Substitutions in a minibinder against a DUF6879 domain-containing protein

The target was a DUF6879 domain-containing protein from Actinomycetes.

Target sequence: MKPITSAEFRSMFRPGSRAWHLELRDTYHVEDEDVPFDLWLRGIPDDFAWRKDWLSFMSEVTSAGTQVQRLRIVTEPLSDYMRWAMALDPGNIEAGEEVRYVPRAQVAERPLPAEDCWLFDDHLLVLSLFKPDGRGAGYAVEDDPEQLTLYRATRDDLWPRAVPYTEYRPATT

Starting binder sequence: MSPEEQERKFKLLMGLSAAYFKSKSPEMKKKIYDLVKKILADPDIDLDAATEEFKRFVAEDEAQ

This is the structural model for those sequences.
């Protein structure tokens, strides 16, 4: 796989294309999120203004005709991180993303890919890499045909079965 | 701590959170967050001293 810059990654969101995003972890330790997440856990209010860079970019590309779809694979009952992610989701949706959920138990019988991704249409696979501790490790283009086949099959199976944010009611026990 | 002191602590933490998100300085963000952690970790925290430290951070950040 070939590492790419954040600027190269952002250039891949093109009018008329589909950007399908797969999130596989119950917890992340993204540098810009660790402090806001800790404050949220302590009950301190947050207006989420720190997200403006990403949400402005999403608004731009979705308004220009990119279909952006986000699938969150979750363990129920939700981790604290995923409960927080649900509080963030209205901002993503307002920026034009489609956000859906699949409980991990409902897909336990099939293989899942090892890495988070952005799949652009049927042929451009970008992995979102994370270190073992959950910290971001950048983006890489994956051109292995077997990986591309696995990610396309995962998208085509799970996205239609996934529950939209507005309808998703996580199990509490 | 008293209910009054608990309320002062919460308001101070709310103010620090707002300052954290407003700041454009990574160095100042770290100072603010470290103060939040200090306040939360110390049940005997001097809230008057912490409030003065917060005011200095805000003034320093706004002078940028």
């Amino acid at each position: 796989m070939k590492p790419i810059t954040s600027a190269e990654f952002r250039s891949m969101f093109r009018p008329g294309s589909r950007a399908w995003h797969l999130e596989l972890r119950d917890t992340y330790h993204v540098e810009d999120e660790d402090v806001p997440f800790d404050l949220w856990l302590r009950g301190i209010p947050d207006d989420f203004a720190w997200r403006k860079d990403w949400l402005s970019f999403m608004s731009e590309v979705t308004s220009a005709g990119t279909q952006v779809q986000r699938l969150r694979i979750v363990t129920e009952p939700l981790s604290d991180y995923m409960r927080w992610a649900m509080a963030l989701d209205p901002g993503n949706i307002e920026a034009g993303e489609e956000v859906r959920y699949v409980p991990r138990a409902q897909v336990a019988e099939r293989p899942l890919p090892a890495e988070d991704c952005w799949l652009f249409d049927d042929h451009l696979l970008v992995l979102s890499l994370f270190k073992p501790d959950g910290r971001g490790a950048g983006y890489a283009v994956e051109d292995d045909p077997e990986q591309l086949t696995l990610y396309r099959a995962t998208r085509d199976d799970l996205w239609p079965r996934a529950v939209p944010y507005t309808e998703y009611r996580p199990a509490t026990t | 701590m008293s209910p009054e002191e608990q309320e002062r602590k919460f308001k101070l933490l709310m103010g620090l959170s707002a300052a954290y998100f407003k700041s454009k300085s990574p160095e100042m963000k770290k100072k603010i967050y470290d103060l939040v952690k200090k306040i939360l970790a110390d049940p005997d925290i001097d809230l008057d001293a912490a409030t003065e430290e917060f005011k200095r951070f805000v003034a320093e950040d706004e002078a940028q």

Every structure and binding effect described here was predicted by computation rather than measured.

(1) The first candidate carried S17→Q in binder helix 1, where serine had only grazed target L39, I44 and P45. Once it was introduced, the predicted interaction weakened, and the starting design remained the baseline. No reliable complex emerged; the longer side chain may not have fitted this arrangement of the interface.

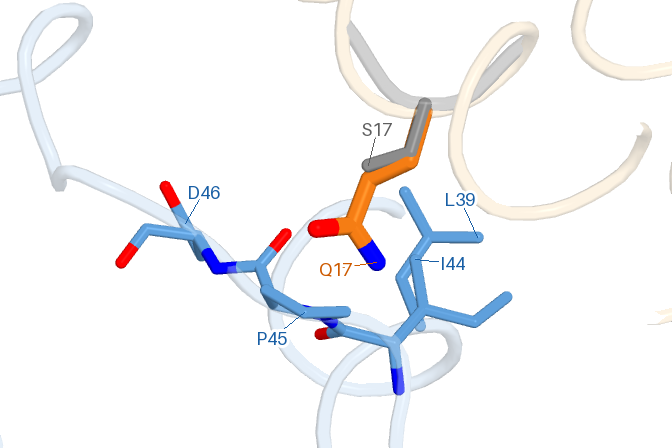
S17→Q overlaid on the earlier pose, with the old side chain gray, the new one orange, and target L39, I44, P45 and D46 blue. Here and below, any dashes link polar atoms that lie close in one sampled model; the text follows the consensus of the predictions, so the two can differ.

(2) L13→F in helix 1 was paired with L40→F in helix 2. Binder L13 had brushed target I44, and L40 had rested against target R42. Built into the baseline, the pair loosened predicted binding. The binder could not be placed with confidence. Either ring may have been too bulky, but their effects were not separated.

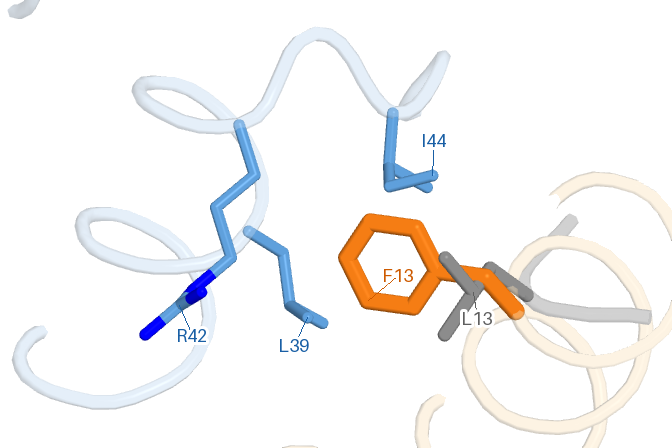
L13→F with target L39, R42 and I44.

(3) Y33→K replaced a helix 2 tyrosine that lay against target V35 and hydrogen-bonded to target D38. In the computed evaluation, the substitution hurt binding. The bound geometry was uncertain, but a positive charge near D38 apparently did not compensate for the lost ring and hydroxyl.

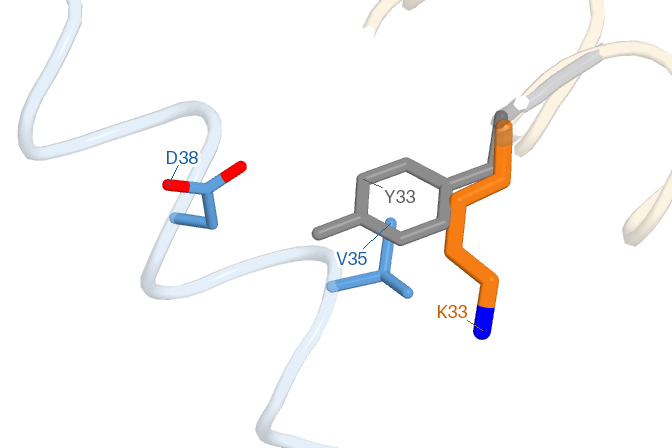
Y33→K overlaid on the earlier pose, with target V35 and D38.

(4) M14→Q and S17→Q were combined in helix 1. Methionine had packed against target P45, while serine had lightly touched target L39, I44 and P45. Predicted affinity improved, and this candidate became the baseline. The binder shifted, leaving Q14 only grazing P45 and seating Q17 against target V35 and L39. Binder F10 gained packing with target I44, binder L13 with target L39, and binder Y20 formed a hydrogen bond to the target E31 backbone. Since S17→Q alone had been unfavorable, replacing methionine may have allowed a pose that accommodated Q17, although M14→Q was never tested alone.

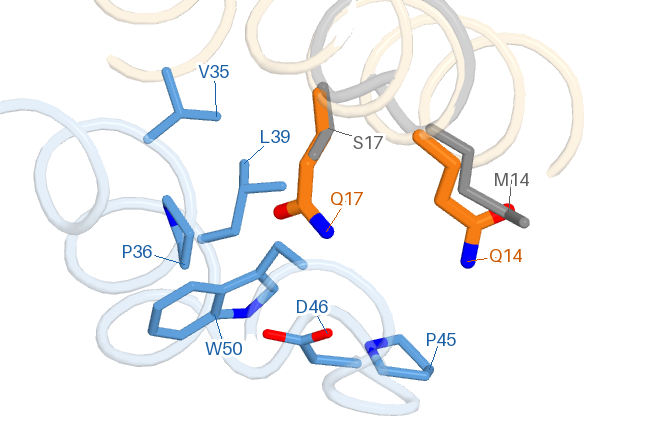
S17→Q and M14→Q, with the old binder overlaid on the new pose beside target V35, P36, L39, P45, D46 and W50.

(5) V36→E changed a helix 2 valine in slight contact with target V35 and L39. The candidate was predicted to bind far more loosely than the baseline. It gave no dependable pose. A carboxylate was probably ill suited to these nonpolar neighbors on an otherwise acidic surface.

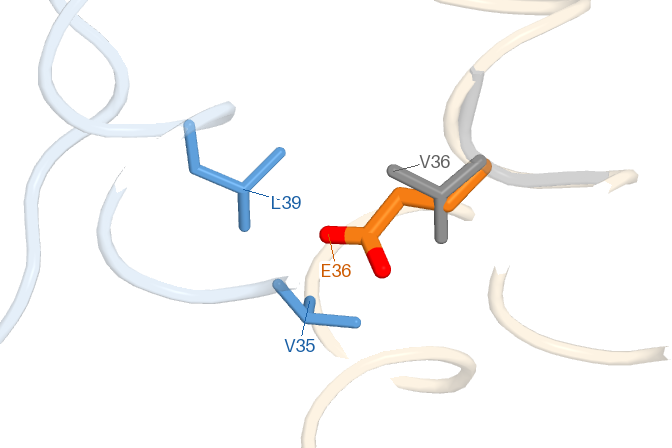
V36→E overlaid on the earlier pose, with target V35 and L39.

(6) K29→H replaced a helix 2 lysine that just reached target E31. With histidine in place, the modelled interaction weakened greatly. Its contacts could not be established. Histidine is mostly uncharged at neutral pH, so the substitution may have removed an electrostatic attraction that needed little direct contact.

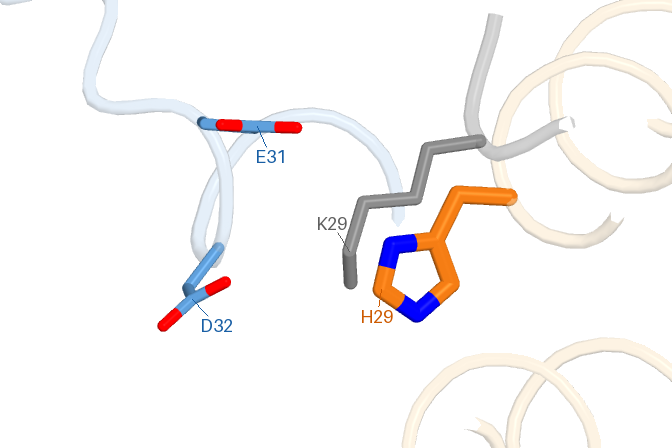
K29→H with target E31 and D32.

(7) Q17→F was combined with K37→N in helix 2. Glutamine had sat against target V35 and L39, and lysine had skimmed target D38. Engineered into the baseline, these substitutions loosened predicted binding. The placement of the binder was unresolved. Crowding by the ring or loss of charge near D38 could have been responsible.

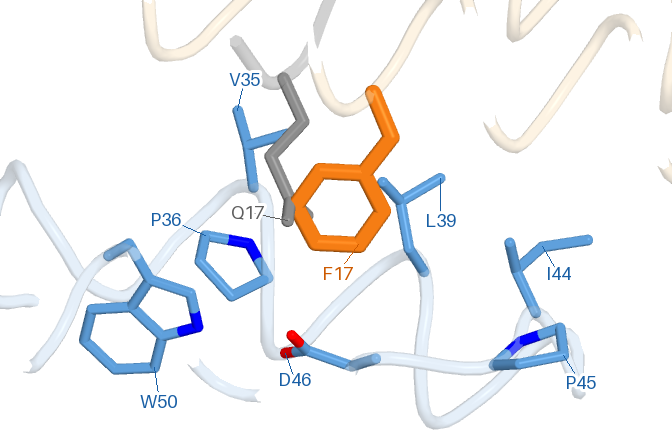
Q17→F with target V35, P36, L39, I44, P45, D46 and W50.

(8) K29→Q put a neutral amide in place of the lysine bordering target E31. When binding was computed, the substitution hurt it. No trustworthy complex was obtained. Glutamine is also long and polar, so the result again suggested that the positive charge mattered.

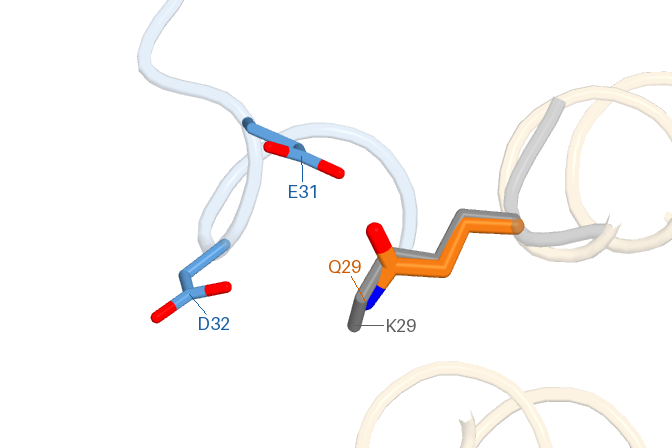
K29→Q overlaid on the earlier pose, with target E31 and D32.

(9) L40→Y replaced a leucine that nestled against target D38, L39 and R42 and hydrogen-bonded to R42 through its own backbone. Predicted affinity worsened sharply. The candidate had no well-defined pose; a large, flat ring probably fitted this site less well than branched leucine.

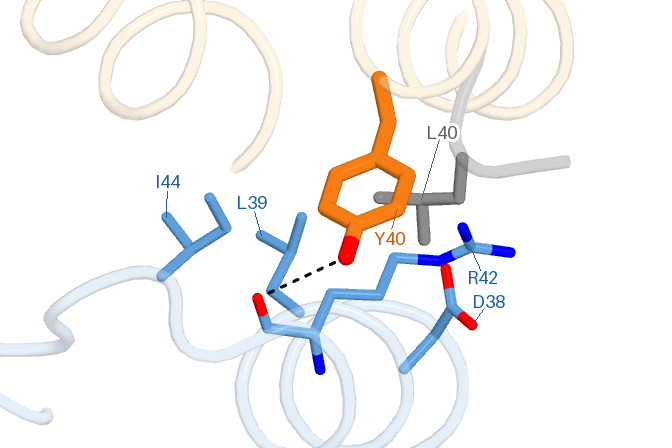
L40→Y with target D38, L39, R42 and I44.

(10) Y33→F and A41→G were made together in helix 2. Tyrosine had covered target D34, V35 and D38, hydrogen-bonding to D38, while alanine had grazed target R42. Binding was expected to be much looser than for the baseline. New contacts could not be assigned. Phenylalanine lacks the hydrogen-bonding hydroxyl and glycine tends to destabilize helices, so either change may have contributed.

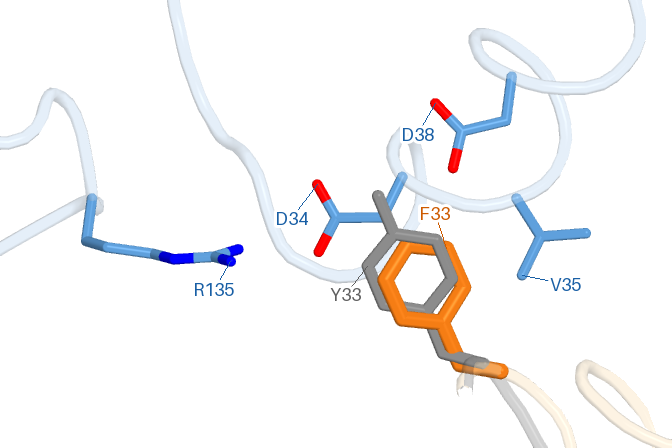
Y33→F with target D34, V35, D38 and R135.

(11) L13→Y altered the helix 1 leucine that now lay against target L39 and I44. Once tyrosine was introduced, the computed interaction became far weaker. No convincing pose was found. This nonpolar patch may have had little room for an aromatic ring, consistent with candidate 2, and no partner for a hydroxyl.

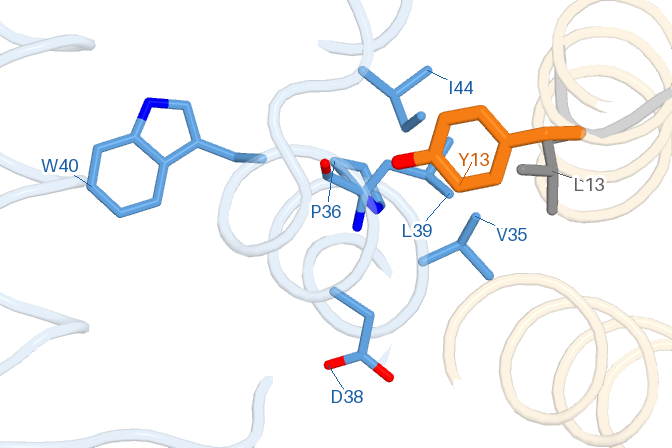
L13→Y overlaid on the earlier pose, with target V35, P36, D38, L39, W40 and I44.

(12) F21→H exchanged a helix 1 phenylalanine that packed against target D32, P36 and W50. Built into the baseline, the substitution greatly tightened predicted binding and was carried forward. Histidine kept these contacts and added a hydrogen bond to the target D32 backbone. Its smaller ring probably suited the site by offering both a flat packing face and a polar edge.

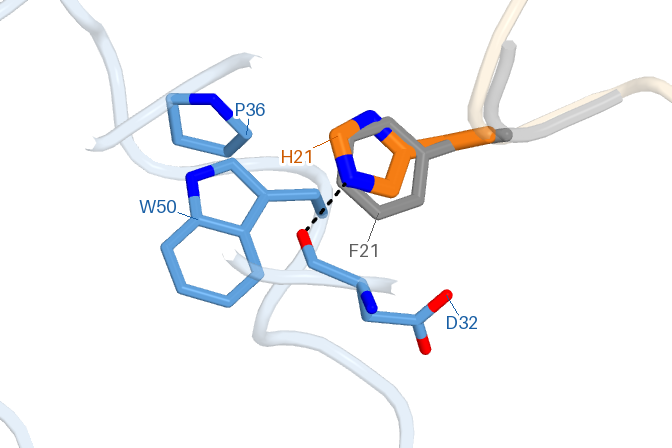
F21→H with target D32, P36 and W50.

(13) K29→Q was tested in the new baseline, where lysine lightly touched target E31 and D32. On evaluation, it severely hurt predicted binding. The complex was again poorly defined, and lost attraction to these acidic residues remained the likely explanation.

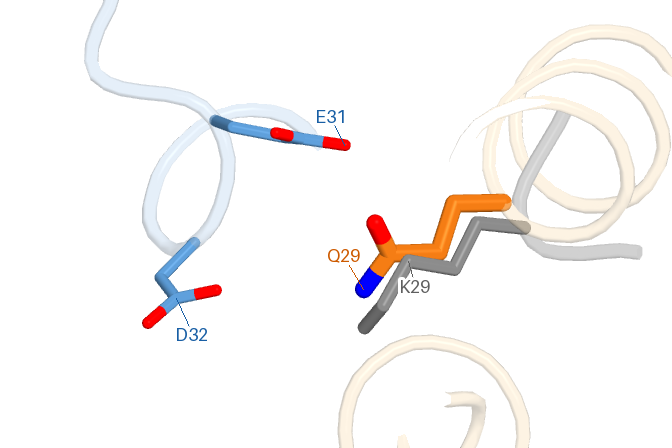
K29→Q with target E31 and D32.

(14) K9→V in helix 1 accompanied Y33→K. Binder K9 had made no persistent target contact, whereas Y33 had packed against target D34, V35 and D38 and hydrogen-bonded to D38. Computed affinity fell steeply. V9 likewise made no lasting contact. K33 retained packing with D34 and V35 and formed a salt bridge to D34, but lost D38 and approached the like-charged target R135. A baseline hydrogen bond from binder Q14 to the target P45 backbone also disappeared. The lost contacts and repulsion may have outweighed the salt bridge, although this candidate did not separate the substitutions.

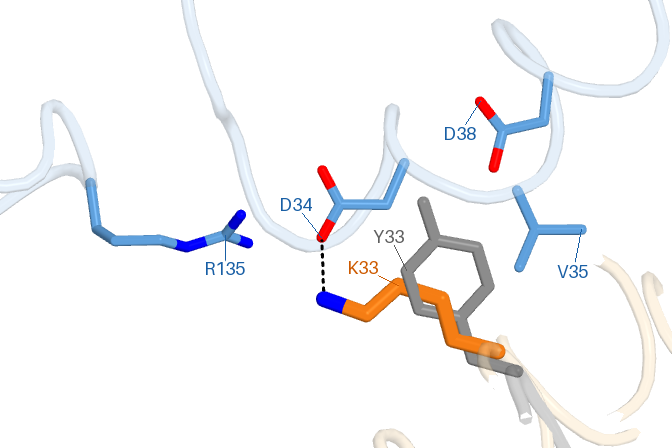
Y33→K with target D34, V35, D38 and R135.

(15) K29→A was paired with Y33→L. Lysine had bordered target E31 and D32, and tyrosine had engaged target D34, V35 and D38. The candidate was predicted to bind far more weakly than the baseline. Its bound position was uncertain. Removing the charge, the hydrogen-bonding aromatic side chain, or both could have accounted for this.

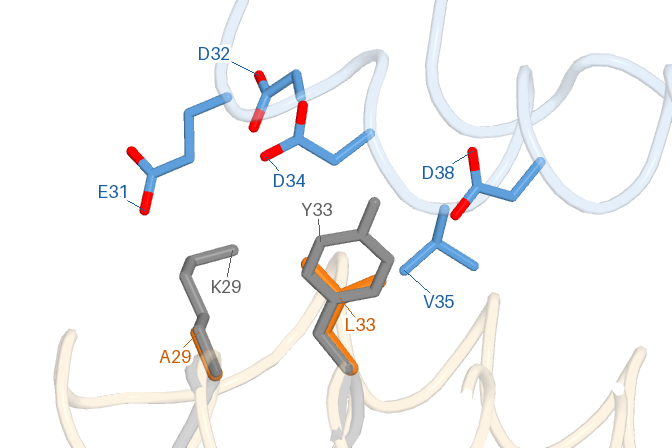
Y33→L and K29→A overlaid on the earlier pose, with target E31, D32, D34, V35 and D38.

(16) Y33→K was next made alone, replacing the same tyrosine against target D34, V35 and D38. Once it was introduced, the predicted interaction weakened. K33 again packed against D34 and V35, paired with D34 and lay near target R135, while binder K37 gained a salt bridge to target D38. These ion pairs apparently could not replace tyrosine's packing and hydrogen bond. The loss was milder than in candidate 14, suggesting that K9→V had carried a cost there.

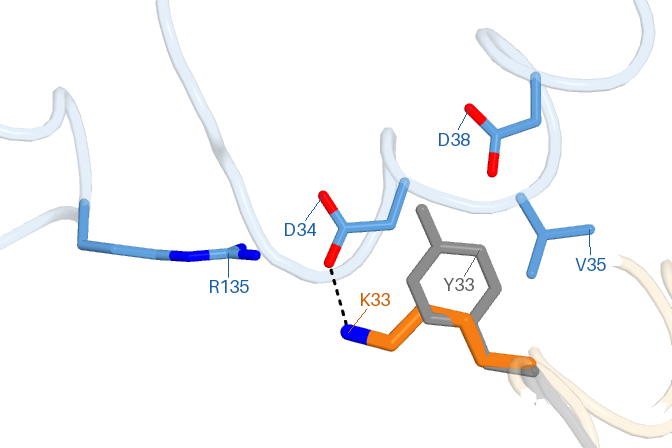
Y33→K beside target D34, V35, D38 and R135.

(17) L40→R replaced the leucine seated against target D38, L39 and R42, whose backbone hydrogen-bonded to R42. Engineered into the baseline, it greatly loosened modelled binding. No reliable arrangement resulted. Arginine may have repelled R42 and, like tyrosine, failed to reproduce leucine's compact fit.

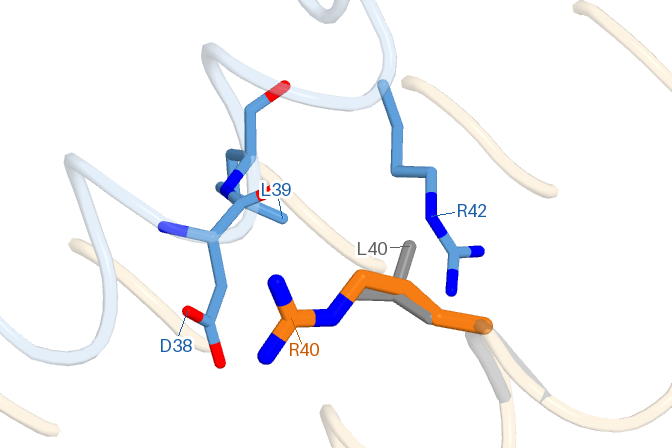
L40→R overlaid on the earlier pose, with target D38, L39 and R42.

(18) F10→I changed a helix 1 phenylalanine that leaned on target I44. In the computed evaluation, the substitution helped binding greatly, and the candidate became the baseline. Isoleucine also packed against I44, so the contacts did not explain the gain. The smaller, branched side chain may simply have fitted better.

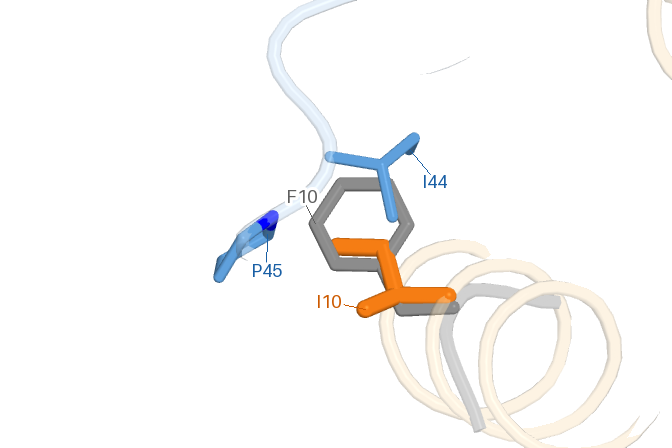
F10→I with target I44 and P45.

(19) The reversion I10→F was combined with A41→K. Isoleucine had rested on target I44, and alanine had brushed target R42. Predicted affinity worsened greatly. F10 still met I44, and K41 made no persistent contact. Binder Q14 lost its hydrogen bond to the target P45 backbone, and binder Q17 lost packing with target P36. Given candidate 18, the reversion probably explained much of the decline, perhaps by displacing helix 1, though lysine near R42 may have contributed.

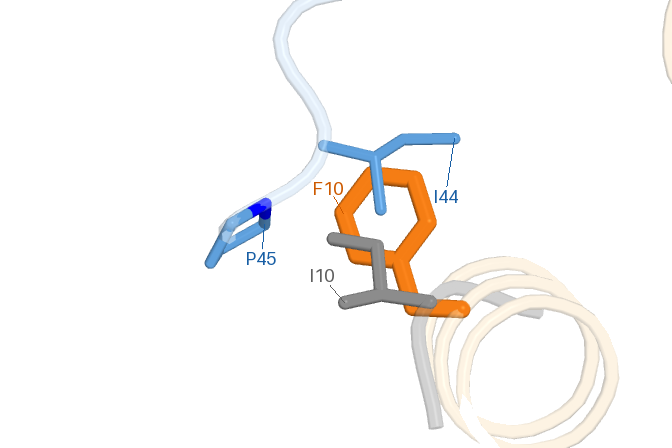
I10→F with target I44 and P45.

Candidate 18 was the best design overall, carrying F10→I, M14→Q, S17→Q and F21→H. Its interface was confidently modelled, and its predicted binding was far better than that of the starting design.

Final binder sequence: MSPEEQERKIKLLQGLQAAYHKSKSPEMKKKIYDLVKKILADPDIDLDAATEEFKRFVAEDEAQ

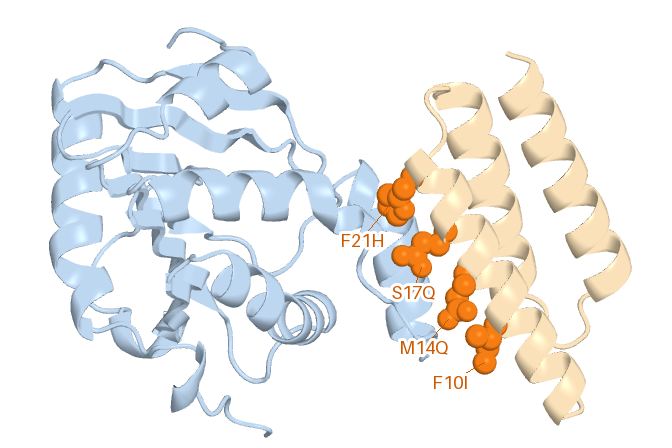
The whole final complex, with the target pale blue, the binder pale orange and side chains differing from the start as orange spheres.

On binder helix 1, the predictions favored aliphatic side chains at positions 10 and 13, with I10 against target I44 and L13 against target L39 and I44. They favored glutamines at 14 and 17 together: Q14 hydrogen-bonded to the target P45 backbone, while Q17 packed against target V35, P36 and L39 and hydrogen-bonded to target D46. Polar rings completed this face. Binder Y20 lay on target V35 and bonded to the E31 backbone, and binder H21 lay against target D32, P36 and W50 and bonded to the D32 backbone.

On helix 2, the predictions favored keeping Y33 across target D34, V35 and D38, with its hydrogen bond to D38, nonpolar V36 against target V35, and L40 against target D38, L39 and R42. Positively charged K29 was preferred near target E31 and D32 despite its slight contact. The predictions argued against aromatic rings at binder positions 10, 13 and 40, glutamate at 36, arginine at 40, a neutral residue at 29, and trading Y33 for a salt bridge, even on this acidic surface.